Nanobody binding to a CdiI immunity protein

Target, a CdiI immunity protein domain-containing protein from Alphaproteobacteria: MRASPEFLKFGRWFMQDISGGAPTLDEMYDFVLNLFRGEERVRLRQFIDRALREASDETLKGLWKETDADIYFPTAQDLRAFLTGARDRL

Starting nanobody: QVQLVEYGGGSVQAGGYLRLSCVASGSISSFAEMGWYRQAPGKERELVASILSDGDPSYADSVKGRFTISRDNAKNTVYLQMNSLKPEDTAVYYCAALRRLGYMEFYWGQGTQVTVSS

The two are predicted to dock like this:
Amino acid sequence: MRASPEFLKFGRWFMQDISGGAPTLDEMYDFVLNLFRGEERVRLRQFIDRALREASDETLKGLWKETDADIYFPTAQDLRAFLTGARDRL
Amino acid sequence: QVQLVEYGGGSVQAGGYLRLSCVASGSISSFAEMGWYRQAPGKERELVASILSDGDPSYADSVKGRFTISRDNAKNTVYLQMNSLKPEDTAVYYCAALRRLGYMEFYWGQGTQVTVSS
């Protein structure tokens, strides 16, 4: 399974260090996911949903690495919880 | 570093209108998204409207048809036109902005009070 263009775009927004004010996780989801409109939003949701259902823990960590995101997930379960939160808002 | 300052808050009777402005201390053309949140007493802060760099707006269901977001890059300003105001629109309104220039950057304004009396 390879990361979709939408998943790459999504993951690149997530960083541990934030310039300016500090948003909550919900506010980060709001703004980042709201960048995805129309068909792009649908494709992002479909990809995350498929990855959560079909990818092994190792495959899912690999998909996240493909995004070059700065955020660190200590376990695959933490990554799954994060992606579930995003999927549920799409 | 960018500062966001909200203007245009105040008190109005139900059915009235207000126009909020969010003025940035620097160029807003680099922000992927700007928008308005609101927080009523005892409630969590909620997204009201946002606008992408290409001008594509989005609205919460509770404000669709009544509120309009727009941006003016030349003035580094984002507007929220609020029509047909209701008492449930009473809240502090916050401007927010998101961009990625190497790092993810989130900016919040200090907020402006909107009070709608019946």
């Amino acid at each position: 399974m390879r990361a979709s263009p939408e998943f790459l775009k999504f993951g690149r927004w997530f960083m541990q260090d934030i310039s300016g004010g500090a948003p909550t996780l919900d506010e980060m989801y709001d703004f980042v996911l709201n960048l995805f409109r129309g068909e792009e939003r649908v494709r992002l949701r479909q990809f995350i949903d498929r990855a959560l259902r079909e990818a092994s823990d190792e495959t899912l960590k690999g998909l996240w690495k493909e995004t070059d995101a700065d955020i660190y997930f200590p376990t695959a379960q933490d990554l799954r919880a994060f992606l579930t939160g995003a999927r549920d808002r799409l | 570093q960018v500062q966001l300052v909200e203007y245009g808050g105040g008190s109005v009777q139900a059915g009235g209108y207000l126009r909020l402005s969010c003025v940035a201390s620097g160029s807003i053309s680099s922000f992927a998204e700007m928008g308005w949140y609101r927080q009523a007493p005892g409630k969590e802060r909620e997204l009201v409207a946002s606008i992408l760099s290409d001008g594509d707006p989005s609205y919460a269901d509770s404000v669709k048809g009544r509120f309009t977001i727009s941006r003016d890059n030349a003035k580094n300003t984002v507007y929220l036109q609020m029509n047909s105001l209701k008492p449930e629109d009473t809240a502090v309104y916050y401007c927010a902005a998101l961009r990625r220039l190497g790092y993810m950057e989130f900016y919040w304004g200090q907020g402006t009070q909107v009070t709608v009396s019946s």

The target site combines helical residues, including W13, E27, D30, F31, N34 and L35, with a loop around S19 and another bearing R37. The nanobody meets it with framework residues and its three binding loops, CDR1 to CDR3. All structures and outcomes here are computed predictions, and none comes from an experiment.

Numbering is sequential along each chain, and residues belong to the binder unless marked as the target's. Each trial is compared with the parent sequence, the best design so far, and its edits are carried forward only where stated.

Trial 1. The edit R to H at position 99 is predicted to diminish binding. Either side chain at this CDR3 position only grazes target W13, and E105 gains a hydrogen bond to target S19, so the contacts leave the decline unexplained.

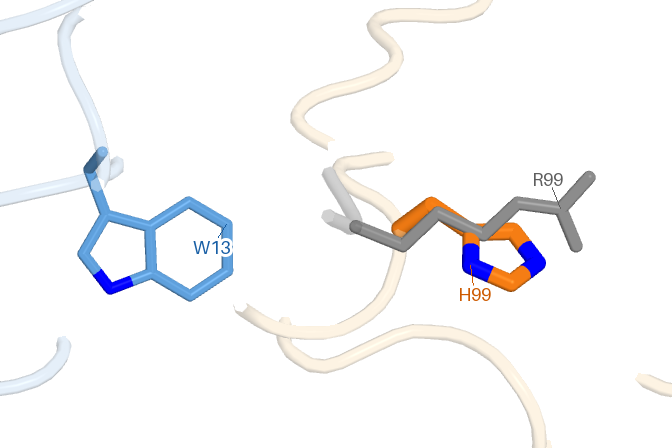
R to H at position 99, with the old side chain in gray, the new one in orange and target W13 in blue. These views use one predicted model apiece and draw its polar contacts as dashes; the text counts only contacts that most of the models share.

Trial 2. With A to G at position 32, computed binding goes down. In CDR1, A32 rests against target W13, whereas glycine merely brushes target L35. Losing the methyl group probably uncovers part of the aromatic ring and may loosen the loop.

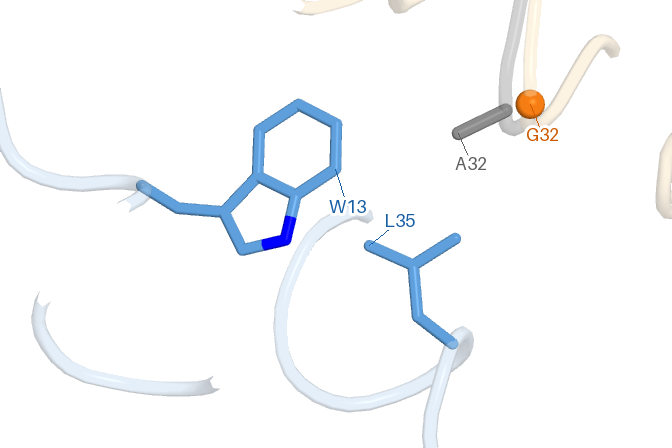
A to G at position 32, beside target W13 and L35.

Trial 3. Changing R to I at position 100 is predicted to diminish binding. R100 in CDR3 lies against target W13, a contact that a shorter, branched side chain may struggle to reproduce. The variant cannot be placed reliably, so its contacts are unknown.

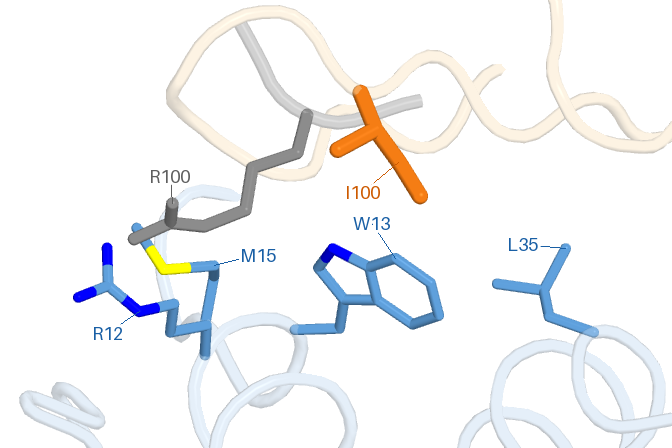
R to I at position 100, with target R12, W13, M15 and L35.

Trial 4. With L to P at position 98 and Y to N at position 107, computed binding goes down sharply. In the parent's CDR3, L98 covers target W13 and F31, and Y107 meets target G20. No dependable arrangement emerges for the variant. Proline may distort the loop, but the edits cannot be judged separately.

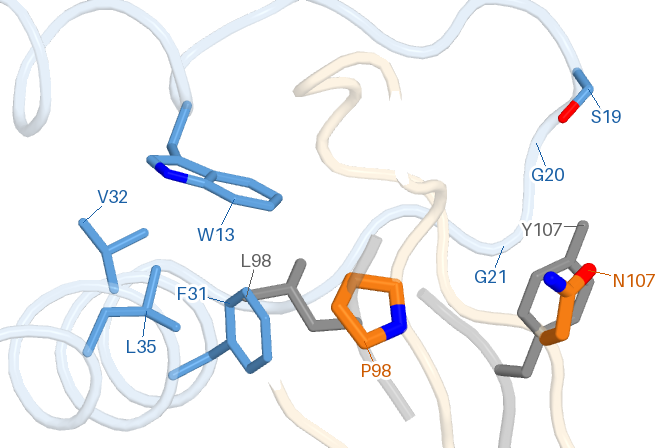
L to P at position 98 and Y to N at position 107, near target W13, G20 and F31.

Trial 5. Together, G to F at position 35, S to W at position 58, A to F at position 96 and Y to H at position 107 are predicted to diminish binding. The small G35 and A96 sit by target F31, where added rings could cause crowding. That remains a guess, since the variant's placement is uncertain and the residues facing target N34, R37 and G20 also change.

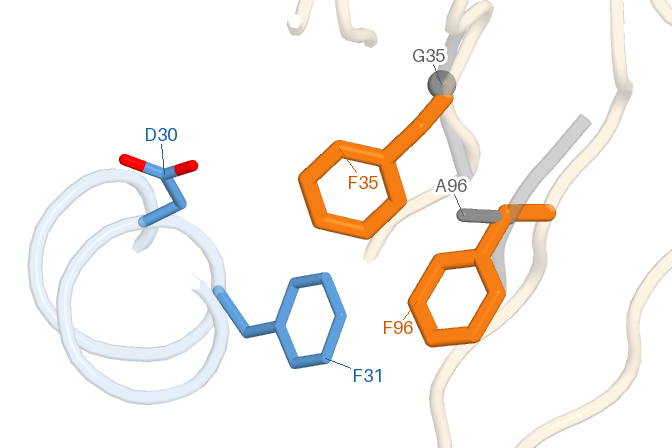
G to F at position 35 and A to F at position 96, with target D30 and F31.

Trial 6. After the edit E to D at position 33, computed binding goes down. The shorter CDR1 side chain hydrogen-bonds to target N34 but no longer lies against target F31 and L35. Y37 also loses its hydrogen bond to target D30. With charge unchanged, reach seems to matter.

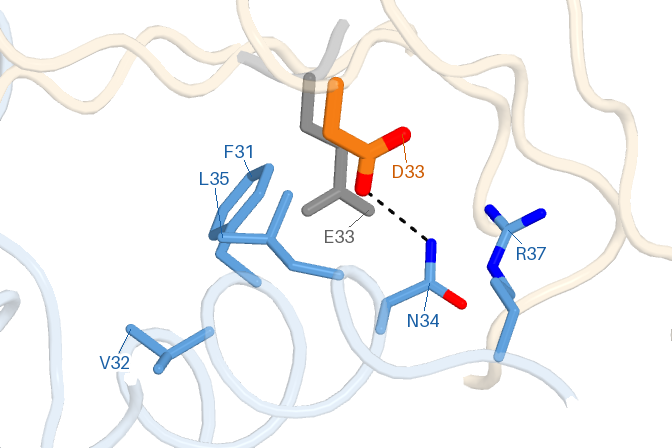
E to D at position 33, near target F31, N34 and L35.

Trial 7. Pairing L to V at position 98 with E to I at position 105 is predicted to diminish binding greatly. L98 spans target W13 and F31, and E105 leans on target S19. Valine may be too short for those rings, though the edit is not isolated and the modelled complex is unreliable.

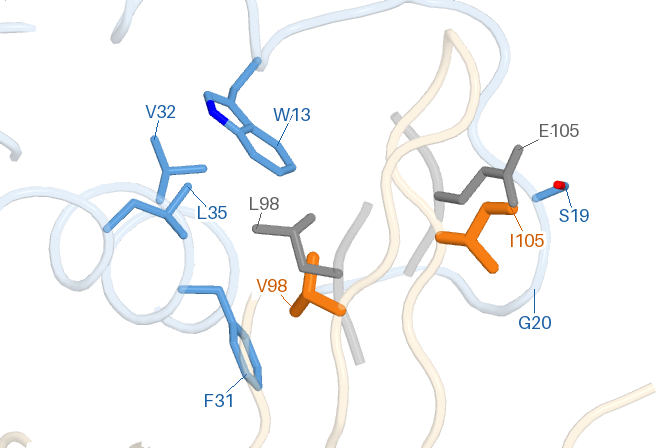
L to V at position 98 and E to I at position 105, with target W13, S19 and F31.

Trial 8. With A to S at position 32 and P to S at position 57, computed binding holds about steady. S32 preserves the contact with target W13. In CDR2, positions 56 and 57 lose their backbone hydrogen bonds to target R37, which suggests that these are dispensable or offset by M104 newly reaching target M28.

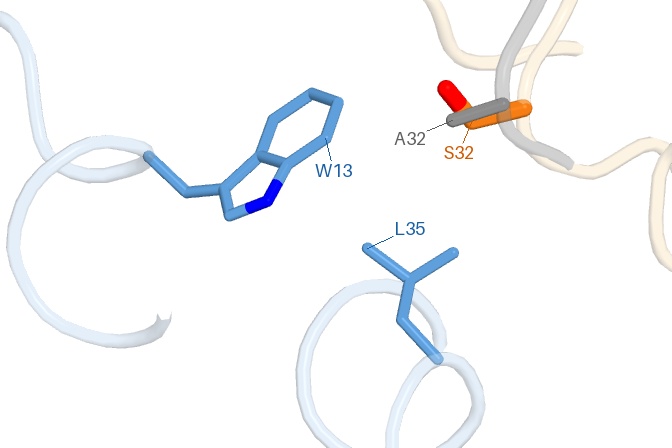
A to S at position 32, beside target W13 and L35.

Trial 9. The edits L to I at position 52 and E to Q at position 105 are predicted to diminish binding. I52 in CDR2 retains leucine's contacts with target L35 and R37, while Q105 eases away from target S19. Y37 also shifts its hydrogen bond from target D30 to the backbone of target E27. No single cause stands out.

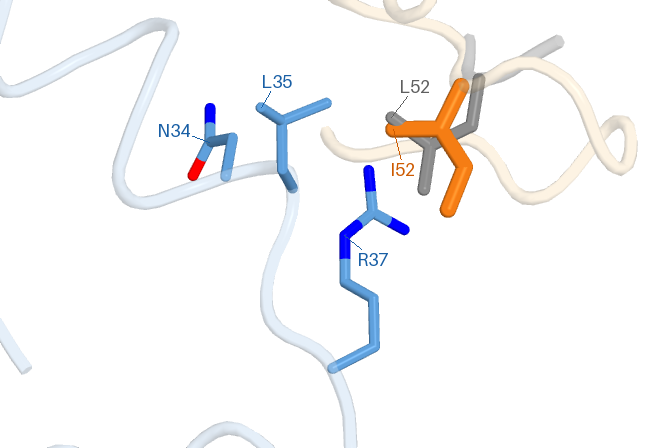
L to I at position 52, with target N34, L35 and R37.

Trial 10. With L to T at position 52, L to M at position 98, Y to N at position 103 and F to W at position 106, computed binding goes up substantially. M98 keeps target W13 and F31 covered and extends to target V32 and L35. W106 retains the backbone hydrogen bonds to target S19 and G21 while adding contact with target M28. N103 meets target D17, and T52 loosens against target L35 and R37. Fuller coverage of the hydrophobic patch is a plausible reason, though no edit earns credit alone. This variant becomes the parent sequence.

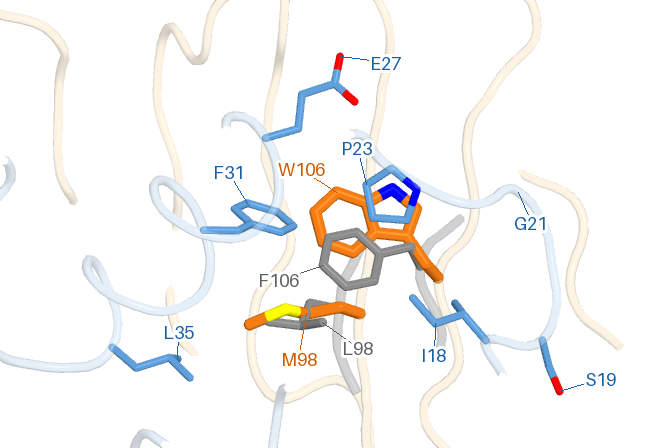
F to W at position 106 and L to M at position 98, near target S19, P23, F31 and L35.

Trial 11. Changing S to R at position 58 is predicted to boost binding. Serine in CDR2 hardly reaches target N34 and R37. Arginine lies along target N34, forms a salt bridge with target D30 and hydrogen-bonds to that residue's backbone. Its length and positive charge appear to suit this acidic spot, and R58 joins the parent sequence.

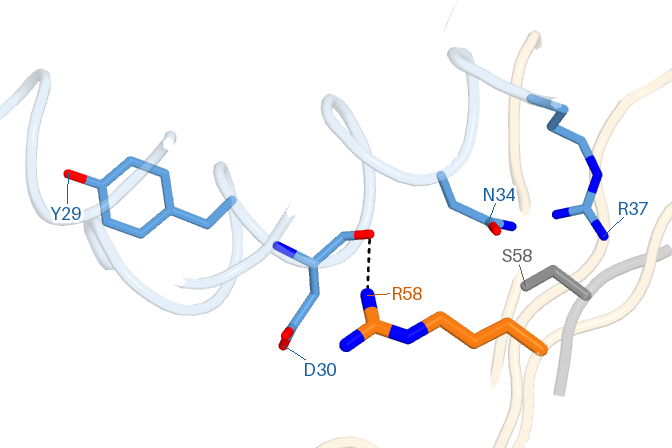
S to R at position 58, with target D30, N34 and R37.

Trial 12. The edit D to N at position 56 leaves computed binding essentially unchanged. The neutral CDR2 side chain stays against target R37 but gives up the salt bridge, so that charge pair seems to contribute little.

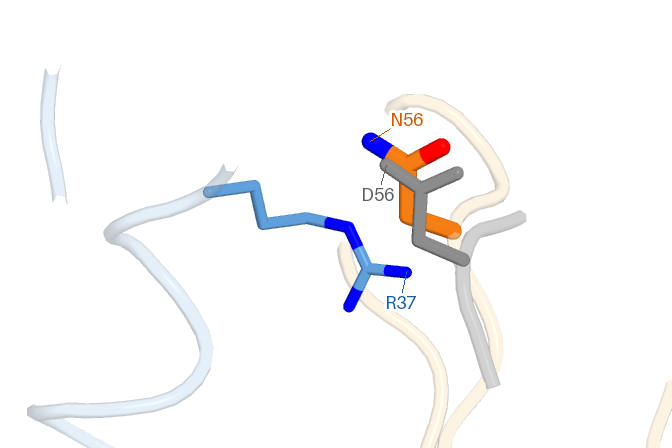
D to N at position 56, beside target R37.

Trial 13. With R to W at position 100, computed binding goes down steeply. Arginine hydrogen-bonds to the backbone of target R12 despite their like charges. Tryptophan still touches target R12 and W13 and adds target M15, but that bond disappears, as does the contact of A96 with target F31. Since isoleucine also fares poorly, this position probably needs a long, flexible hydrogen-bond donor.

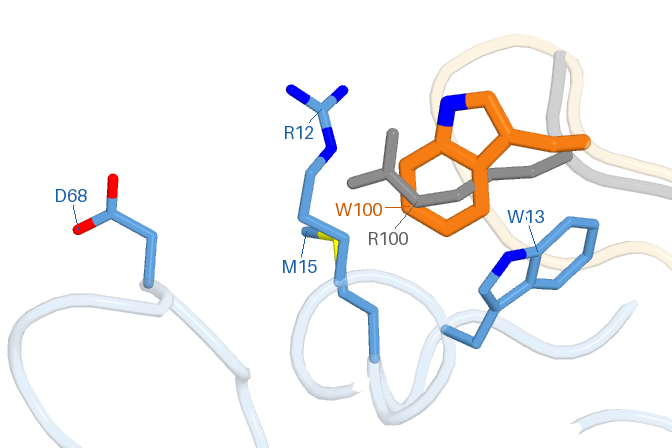
R to W at position 100, near target R12, W13 and M15.

Trial 14. The edit S to T at position 50 is predicted to diminish binding. Threonine keeps this CDR2 position against target F31 and adds a hydrogen bond to target N34, but E33 and T52 lose their hold on that asparagine. R58 also comes near the like charge of target R37. The extra methyl group may unsettle its neighbors.

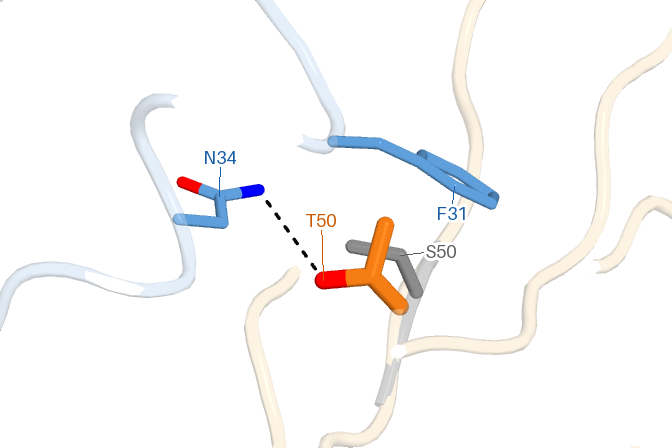
S to T at position 50, with target F31 and N34.

Trial 15. With E to Q at position 33 and W to F at position 106, computed binding goes up. Q33 trades a hydrogen bond to target N34 for one to the backbone of target F31, and it touches target L35. An amide can donate to a backbone carbonyl, which charged glutamate cannot. F106 keeps tryptophan's contacts except target E27, which framework R45 now meets. Either edit could contribute, and both enter the parent sequence.

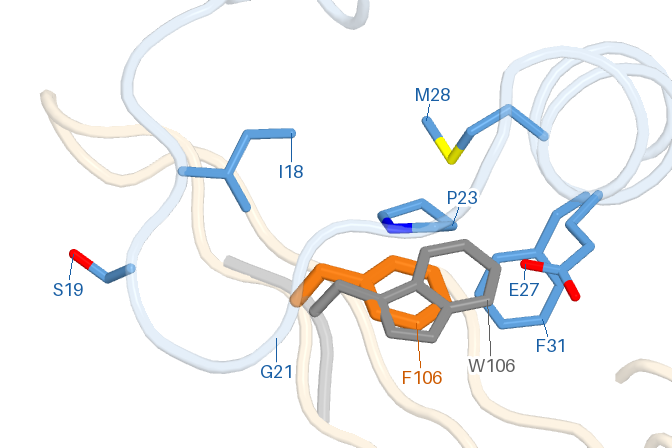
W to F at position 106, near target P23, E27, M28 and F31.

Trial 16. Combining S to D at position 50, R to F at position 58, M to K at position 98 and F to T at position 106 is predicted to diminish binding severely. In the parent, S50, M98 and F106 surround target F31, and R58 lies against target N34 and R37. Adding charges and removing a ring probably suits this hydrophobic patch badly, but the variant has no trustworthy placement and blame cannot be divided.

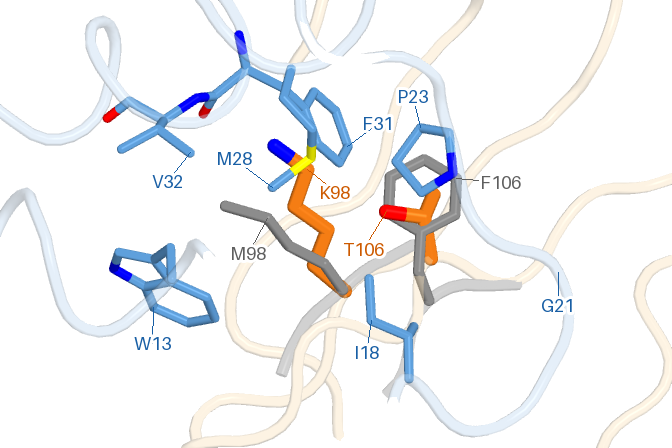
F to T at position 106 and M to K at position 98, overlaid on the earlier design's pose, with target W13, P23, M28 and F31.

Trial 17. After the edit Q to E at position 33, computed binding goes down. Glutamate still touches target F31 but loses the hydrogen bond to its backbone and the contact with target L35. This reversal isolates position 33 and supports a benefit from glutamine itself.

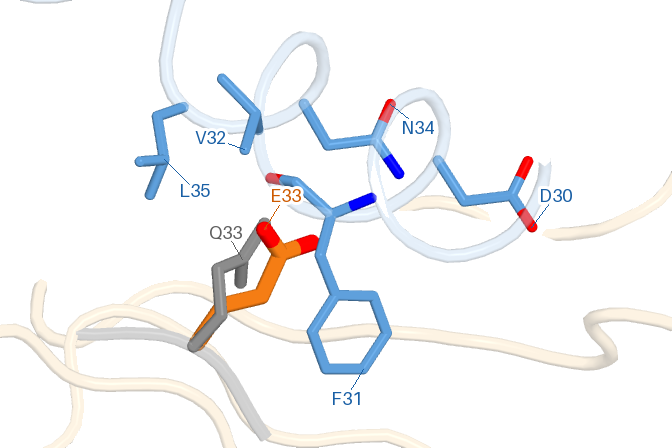
Q to E at position 33, with target F31, N34 and L35.

The best design overall comes from trial 15 and is predicted to bind far better than the start. It carries Q33, T52, R58, M98 and N103, with position 106 back at its original F.

Final sequence: QVQLVEYGGGSVQAGGYLRLSCVASGSISSFAQMGWYRQAPGKERELVASITSDGDPRYADSVKGRFTISRDNAKNTVYLQMNSLKPEDTAVYYCAAMRRLGNMEFYWGQGTQVTVSS

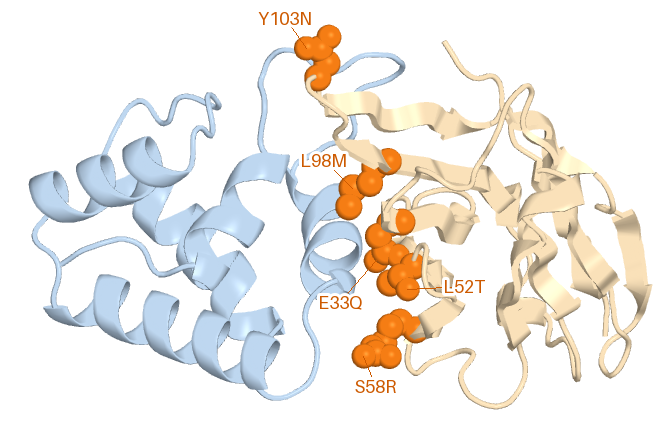
The final complex, with the target in pale blue, the binder in pale orange and side chains that differ from the start as orange spheres.

The predictions favor a binder that covers the hydrophobic patch around target W13 and F31. The best design uses a long, flexible nonpolar side chain at position 98 and an aromatic ring at 106, although neither position is tested alone. The backbone at 104 and 106 pairs with the target loop at S19 and G21. Around this core, the predictions favor a small side chain at 32, glutamine at 33, serine at 50, and arginine at 58 and 100. The salt bridge from R58 to target D30 is absent in the final model, so reach may matter there as much as charge. Position 56 tolerates a neutral amide.

The predictions disfavor glycine at 32, acids at 33, threonine at 50, histidine at 99 and bulky hydrophobic residues at 100. Combined edits also warn, less firmly, against proline, valine or lysine at 98 and large rings at 35 and 96.